# Fitting a nanobody to the helices of a DUF3343 protein

A helical surface that mixes greasy and polar side chains poses a double problem: a binder has to cover the hydrocarbon without stranding the polar groups away from water. Here that surface belongs to a DUF3343 domain-containing protein from an Oscillospiraceae bacterium, and the binder is a 113-residue nanobody.

Target sequence: MQRYCFTFRSITSAMQAQTLLKQAGIPAALMRTPSELRTHGCGYCLSVGEKSYFASESILMQGEKRYQKSYQRTEHGSWQEVEA

Starting nanobody: DVQLVESGGGLVQPGGSLRLSCAASESSFITGFMAWYRQGPGEQRELVAVISDDGNTYYADSVKGRFTISRDNAKNMVYLLMSNLRPEDTAVYYCNRNPSGPWGQGTQVTVSS

Folding the sequences together gives this model.
Amino acid sequence: MQRYCFTFRSITSAMQAQTLLKQAGIPAALMRTPSELRTHGCGYCLSVGEKSYFASESILMQGEKRYQKSYQRTEHGSWQEVEA
Amino acid sequence: DVQLVESGGGLVQPGGSLRLSCAASESSFITGFMAWYRQGPGEQRELVAVISDDGNTYYADSVKGRFTISRDNAKNMVYLLMSNLRPEDTAVYYCNRNPSGPWGQGTQVTVSS
């Protein structure tokens, strides 16, 4: 499991975001959002590696923000929201 | 971490071209994903273009078809070729790989008659 994830309300929006990241050469794994992160119906997430996070954030924020929230996996194995 | 130095900006007429350069300030490499951002007067910094190690590229819609990001791995350089420049392209341009880290001085691009 990679160290960052972006959450989405629908699988369609997650797949669209994944396609954008793939175009930029960023691998992103589509998965079900971990249960502790599910808020406001965000059941899907894209996980990316540490080296790809900032490029991914920038691409997915271009124009209209395409994801709900992003999270970083802590050293203790929990998730922490990435603040802007 | 590597300090990045932007150069190549200037004053140009609408329709003109400029090539911006991004270099390490020390003898280190630029590796991984690199990006150009810009910030106009009173505006938030916005993404312009991204390039991967493998040469894959992504462009903001506002610059697609007019700007080209490229890299020269032998020279450890990243470039932004800007063509058909418009007044709305006026901004300070920055290259970066970690926007949470420090930003360089940038290079000013001014498009006016």

All structures and binding effects below come from computer prediction, with no laboratory measurement behind them. Numbering runs sequentially along each chain rather than following an antibody scheme.

At the start, the binder's CDR1 loop rests Phe33 on target Ile26, Ser52 and Ala55. CDR2 covers target Ala24, Gly25 and Ile59, while CDR3 meets target Phe54. In the framework, Tyr37 hydrogen-bonds to target Ser58, with Leu47 packed alongside. A script picks the mutations, and each trial builds on the running best, initially this design.

## Trial 1: Ser52Ala, Asn56Ser, Tyr59Glu

In CDR2, Ser52 grazes target Ala24, Asn56 lies against target Ala24 and Gly25, and Tyr59 brushes target Gln62. Predicted binding is much weaker, with no reliable binding geometry. Trimming two polar side chains may loosen the loop, though the added charge could also matter.

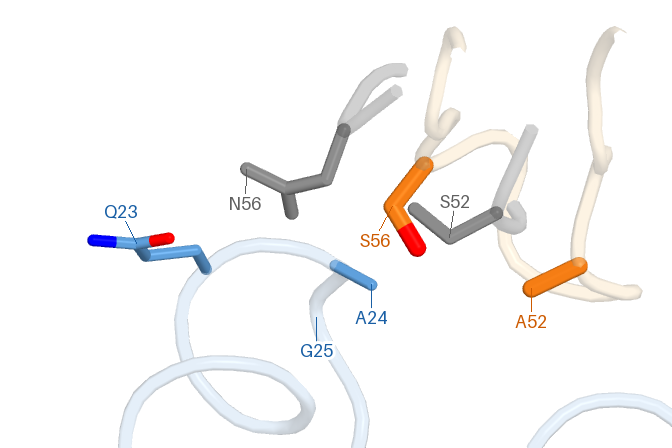
Asn56Ser and Ser52Ala near target Gln23, Ala24 and Gly25, with old side chains gray, new ones orange and target residues blue. Dashes in these pictures mark polar contacts in a single prediction; some don't hold up in repeat predictions, and the text doesn't count them.

## Trial 2: Tyr58Asn, Asn98Ile, Pro99Gln

Tyr58 in CDR2 covers target Ala24 and Ile59, while Asn98 and Pro99 in CDR3 press on target Phe54. The predicted effect is strongly negative, and the binder's placement becomes uncertain. Removing rings from two hydrophobic contacts is a plausible cause.

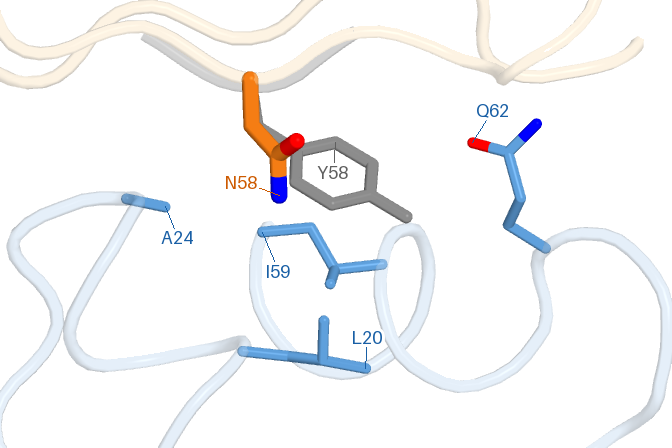
Tyr58Asn, overlaid on the earlier pose, near target Ala24, Ile59 and Gln62.

## Trial 3: Phe33Leu, Ser52Thr, Arg97Pro

Phe33 spans target Ile26, Ser52 and Ala55. Binder Ser52 skims target Ala24, and Arg97 in CDR3 skims target Phe54. The modelled interaction gets much weaker. No dependable pose emerges, perhaps because proline distorts the base of CDR3.

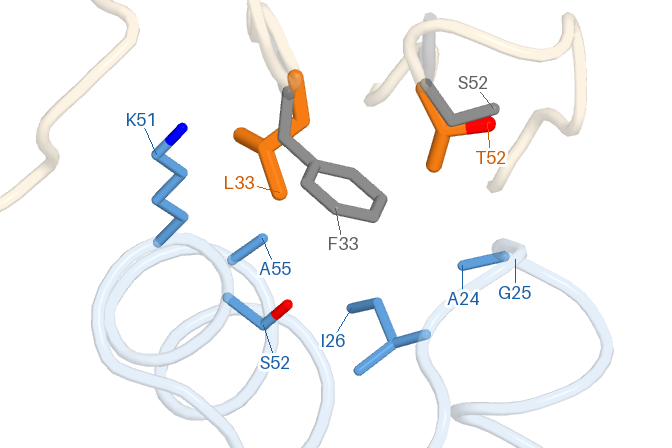
Phe33Leu and Ser52Thr, overlaid on the earlier pose, near target Ala24, Ile26 and Ala55.

## Trial 4: Phe33Ser, Thr57Val, Ser100Asp

Phe33 changes again, along with Thr57 in CDR2, which grazes target Gln23 and Ala24, and Ser100 in CDR3, which grazes target Phe54. This set is predicted to be very harmful, leaving the complex ill-defined. Serine offers little nonpolar surface, and aspartate may be repelled by nearby target Glu57.

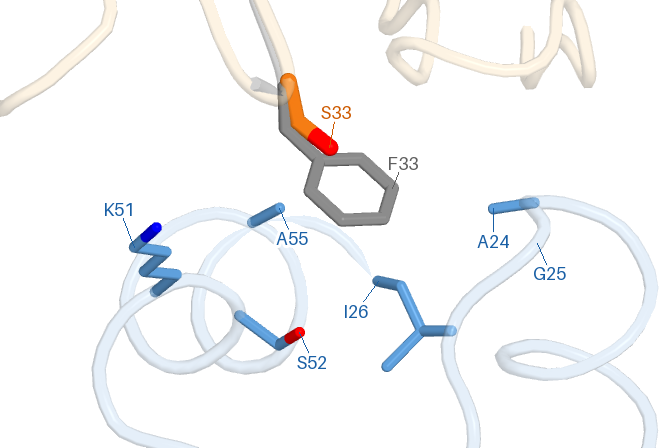
Phe33Ser, overlaid on the earlier pose, near target Ile26, Ser52 and Ala55.

## Trial 5: Ser52Tyr, Tyr58Trp, Asn98His

Larger aromatics replace binder Ser52 beside target Ala24, Tyr58 over target Ala24 and Ile59, and Asn98 on target Phe54. Predicted binding is far weaker. There is no trustworthy pose to inspect, but crowding seems possible.

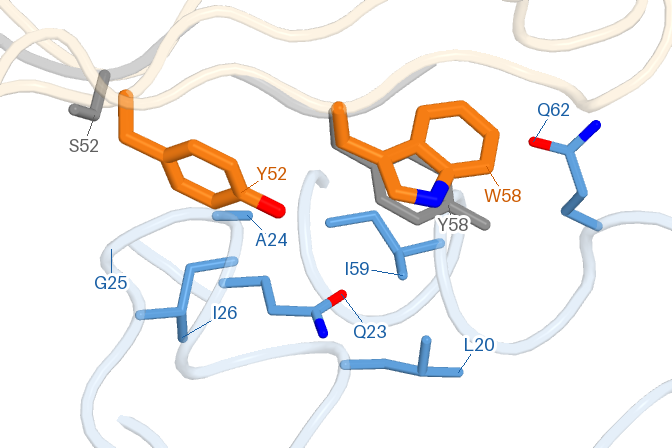
Tyr58Trp and Ser52Tyr, overlaid on the earlier pose, near target Ala24, Gly25 and Ile59.

## Trial 6: Phe33Gln, Arg97Val, Asn98Val

Phe33 sits on the patch around target Ala55, Arg97 brushes target Phe54, and Asn98 packs against that same ring. The predicted effect is sharply negative, without a settled pose. Glutamine may suit the patch poorly, or adjacent branched valines may reshape CDR3.

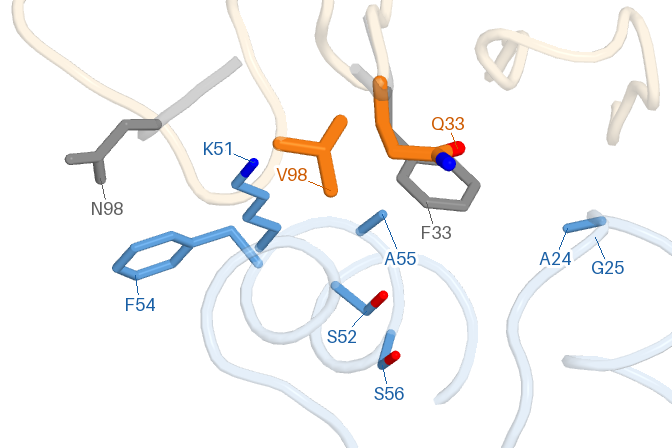
Phe33Gln and Asn98Val, overlaid on the earlier pose, near target Ser52, Phe54 and Ala55.

## Trial 7: Gly32Tyr, Asn56Gly, Ser100Arg

Gly32 in CDR1 has no lasting contact, Asn56 rests on target Ala24 and Gly25, and Ser100 just reaches target Phe54. Predicted binding is much stronger, and this becomes the running best.

Arg100 lies against target Phe54, forms a salt bridge with target Glu57 and hydrogen-bonds to the backbone of target Glu83. Arginine suits such a spot because its long stem can cover a ring while its charged tip reaches oxygen atoms. Tyr32 finds no steady partner, Gly56 touches only lightly, and Phe33 gains contact with target Lys51. Arg100 is the likeliest contributor, though it is not tested alone.

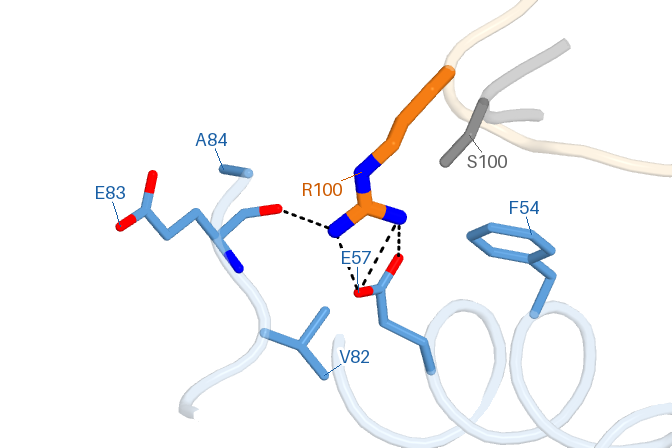
Ser100Arg near target Phe54, Glu57 and Glu83.

## Trial 8: Tyr32Thr, Phe33Pro, Arg100Ser

Tyr32 has no steady partner, Phe33 touches target Gly25, Ile26, Lys51, Ser52 and Ala55, and Arg100 holds target Phe54, Glu57 and Glu83. The modelled interaction gets weaker. Thr32 reaches target Lys51, Pro33 keeps only target Ala55, and Ser100 makes no lasting contact. Either the shrunken CDR1 footprint or the lost arginine could be responsible.

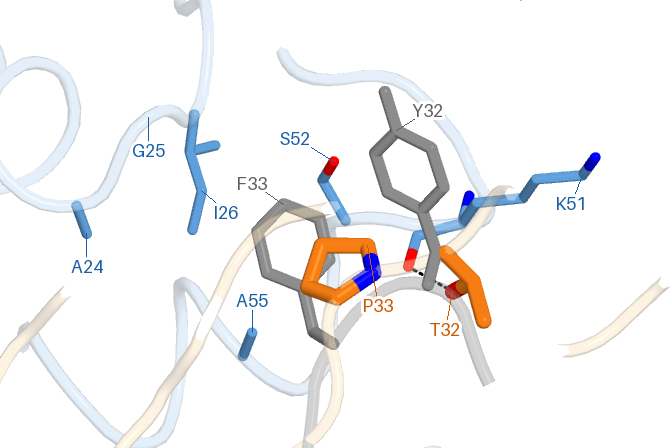
Phe33Pro and Tyr32Thr near target Ile26, Lys51 and Ala55.

## Trial 9: Phe33Asn, Asn98Met, Arg100Asn

Phe33 covers its patch around target Ala55, while Asn98 and Arg100 share target Phe54. The combination is predicted to be very harmful, and no convincing pose remains. Asparagine is short and neutral, so it probably replaces neither the ring's packing nor arginine's salt bridge.

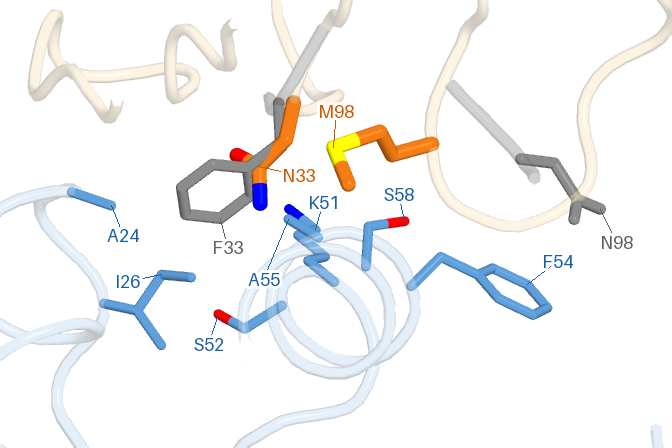
Phe33Asn and Asn98Met, overlaid on the earlier pose, near target Ile26, Phe54 and Ala55.

## Trial 10: Phe33Trp, Ser52Thr, Thr57Tyr

Phe33 reaches from target Gly25 to Ala55, binder Ser52 grazes target Ala24 and Gly25, and Thr57 shares a backbone hydrogen bond with target Gln23. Predicted binding is much weaker.

Trp33 sits on target Phe54 and Ala55, Thr52 and Tyr57 touch only lightly, and the backbone bond disappears. Binder Val50 also loses target Ile59. The extra bulk seems to displace CDR2, at a cost that a new salt bridge from binder Asp53 to target Lys51 does not repay.

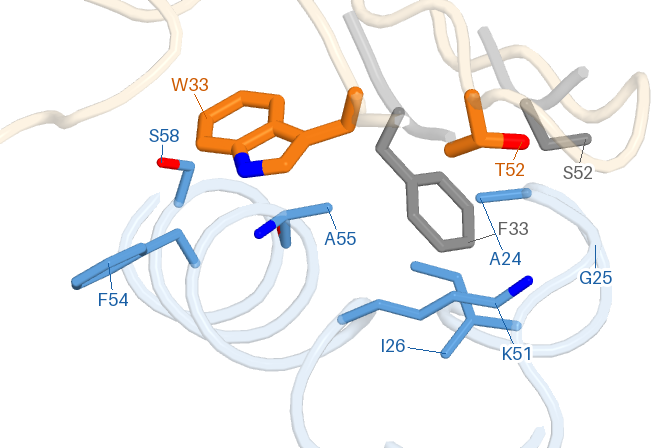
Phe33Trp and Ser52Thr near target Ala24, Phe54 and Ala55.

## Trial 11: Arg97Asp, Pro99Ala, Arg100Pro

Arg97 skims target Phe54, Pro99 and Arg100 pack on it, and Arg100 also pairs with target Glu57. The predicted effect is heavily negative, with the pose unresolved. CDR3 trades positive charge for negative near an acidic residue, and moving the proline probably alters its shape.

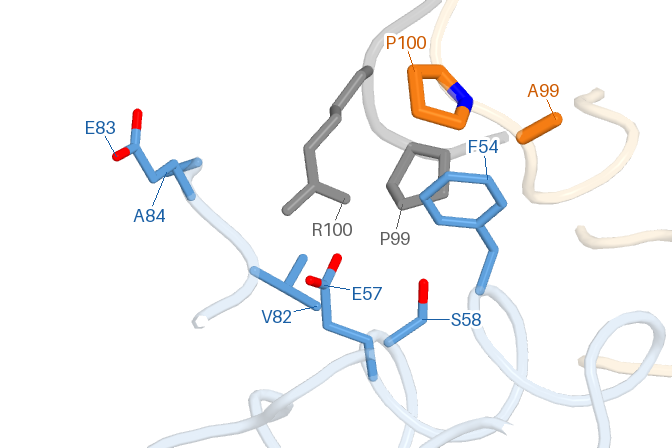
Arg100Pro and Pro99Ala, overlaid on the earlier pose, near target Phe54, Glu57 and Glu83.

## Trial 12: Gly56Ile, Tyr58Asn, Asn98Ser

Gly56 brushes target Gln23, Ala24 and Gly25. Tyr58 covers target Ile59 and hydrogen-bonds to target Gln62, while Asn98 contacts target Phe54. The modelled interaction gets weaker.

Ile56 packs against target Gly25, and Ser98 keeps target Phe54. Binder Tyr32 gains a hydrogen bond to target Glu50, and Phe33 swaps its packing on target Lys51 for a backbone hydrogen bond. Asn58, however, rests on target Ala24 and loses both of tyrosine's partners, which may outweigh the gains.

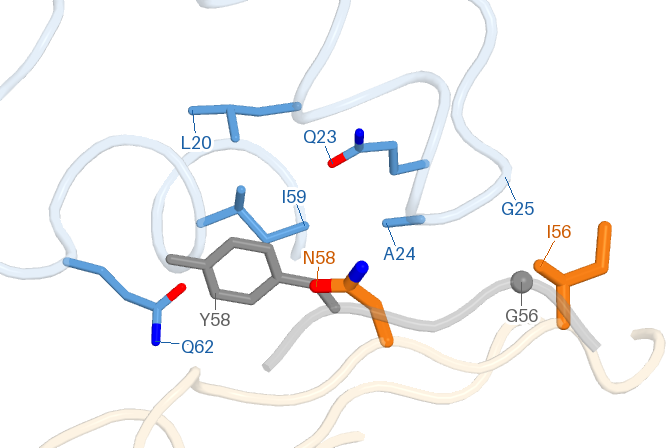
Tyr58Asn and Gly56Ile near target Ala24, Gly25, Ile59 and Gln62.

## Trial 13: Ser52Val, Tyr58Leu, Arg100His

Binder Ser52 skims target Ala24 and Gly25, Tyr58 holds target Ile59 and Gln62, and Arg100 links target Phe54, Glu57 and Glu83. Predicted binding is far weaker.

Val52 meets target Ile26, Leu58 moves to target Ala24, and Phe33 leaves target Gly25, Ile26 and Lys51 for Phe54. His100 touches target Ala84 and hydrogen-bonds to target Glu57, but this shorter, mostly neutral side chain makes no salt bridge. The interface appears to slip into a poorer fit.

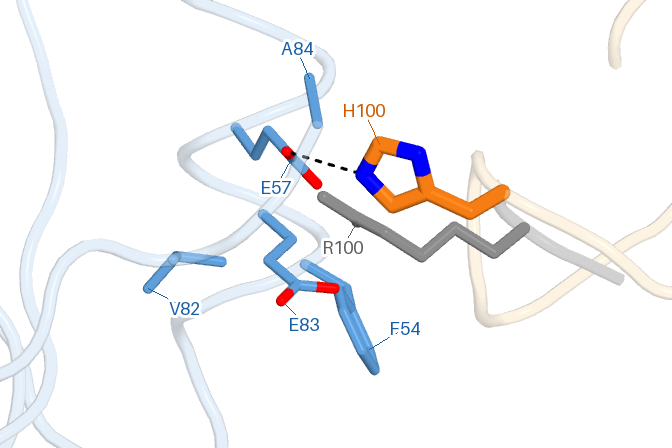
Arg100His near target Phe54, Glu57 and Ala84.

## Trial 14: Ser52Thr, Tyr58Gln, Asn98Asp

Binder Ser52 lies near target Ala24, Tyr58 on target Ile59 and Gln62, and Asn98 on target Phe54. These mutations are predicted to be very harmful, and the docking is unreliable. Glutamine lacks tyrosine's broad face, and aspartate may dislike sitting against a nonpolar ring.

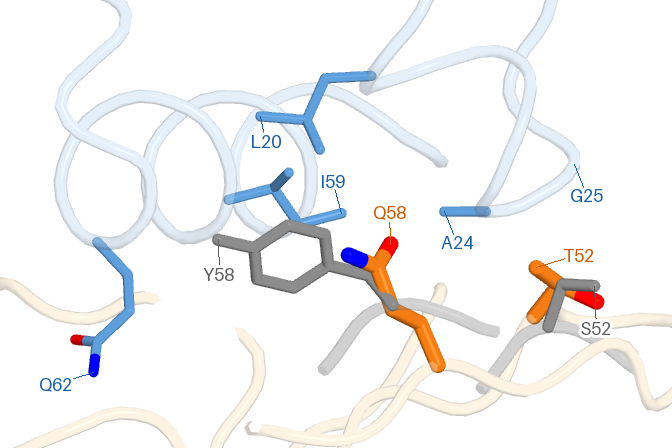
Tyr58Gln and Ser52Thr near target Ala24, Ile59 and Gln62.

## Trial 15: Tyr58Ile, Arg97Ser, Asn98Gly

Tyr58 engages target Ile59 and Gln62, Arg97 grazes target Phe54, and Asn98 leans on it. The modelled interaction gets much weaker, with no clear pose. Isoleucine cannot supply tyrosine's hydrogen bond, and glycine may leave CDR3 too flexible.

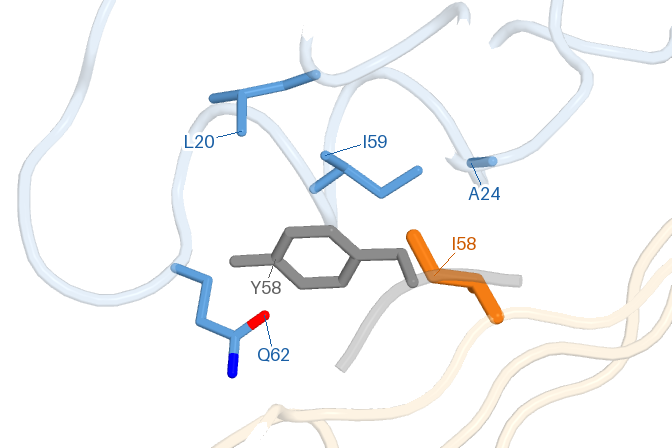
Tyr58Ile near target Ala24, Ile59 and Gln62.

## Trial 16: Ser28Thr, Thr31Glu, Phe33Pro

In CDR1, Ser28 and Thr31 have no steady contacts, while Phe33 touches target Gly25, Ile26, Lys51, Ser52 and Ala55. The predicted effect is positive, making this the new running best.

Glu31 packs against target Lys51 and forms a salt bridge with it, while Thr28 stays unengaged. Pro33 fits against target Ser52 and Ala55, and binder Ser52 settles onto target Gly25. The new charge pair plausibly drives the gain. Proline also appeared in trial 8, so that loss may owe more to removing Arg100, although neither trial isolates a mutation.

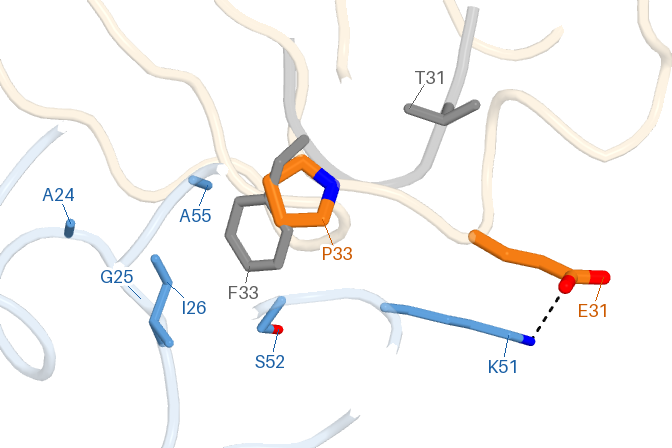
Phe33Pro and Thr31Glu near target Lys51, Ser52 and Ala55.

## Trial 17: Pro33Val, Ser52Leu, Tyr58Phe

Pro33 rests on target Ser52 and Ala55. Binder Ser52 now hydrogen-bonds to the backbone of target Ala24, and Tyr58 to target Gln62. Predicted binding is much weaker, and the pose becomes uncertain. Leucine and phenylalanine lack the hydroxyls behind those bonds, which offers a likely explanation.

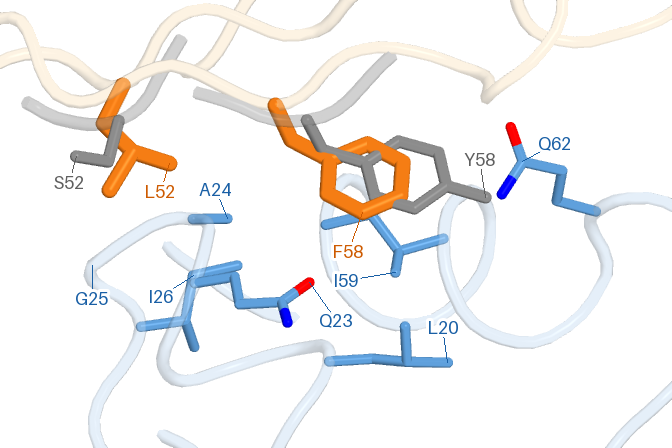
Tyr58Phe and Ser52Leu near target Ala24, Gly25, Ile59 and Gln62.

## What this target wants from a binder

The overall best is the trial 16 design, carrying Ser28Thr, Thr31Glu, Gly32Tyr, Phe33Pro, Asn56Gly and Ser100Arg. Its interface is modelled with confidence, and its predicted binding is much stronger than the starting nanobody's.

Final nanobody: DVQLVESGGGLVQPGGSLRLSCAASESTFIEYPMAWYRQGPGEQRELVAVISDDGGTYYADSVKGRFTISRDNAKNMVYLLMSNLRPEDTAVYYCNRNPRGPWGQGTQVTVSS

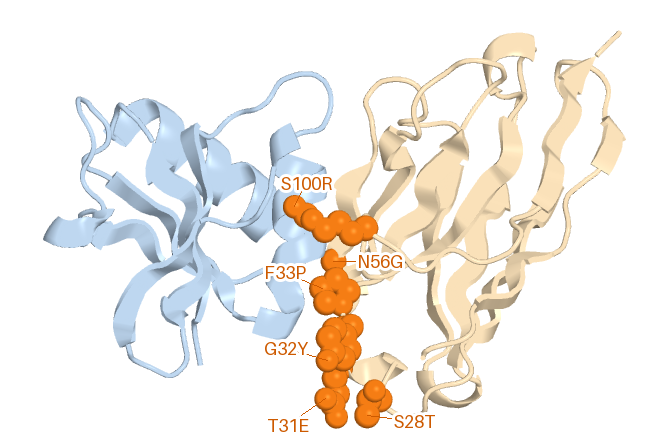
The final complex, with the target pale blue, the binder pale orange and side chains that differ from the start as orange spheres.

The predictions favor a packed center flanked by complementary charges. Binder Tyr37, Leu47, Val50 and Tyr58 cover target Ser58 and Ile59, while Asn98 and Pro99 meet target Phe54. At one edge, position 100 suits a long, positive arginine reaching target Glu57 and the Glu83 backbone. At another, position 31 suits a glutamate facing target Lys51, which Tyr32 also packs against.

The models also favor a small hydroxyl side chain at binder position 52, a ring with a hydroxyl at 58, and proline or phenylalanine at 33. They argue against polar residues at 33, extra bulk at 52, acidic residues in CDR3, and replacing Tyr58 or residues 97 to 99. Because every trial changes several residues together, these preferences remain inferences from combinations.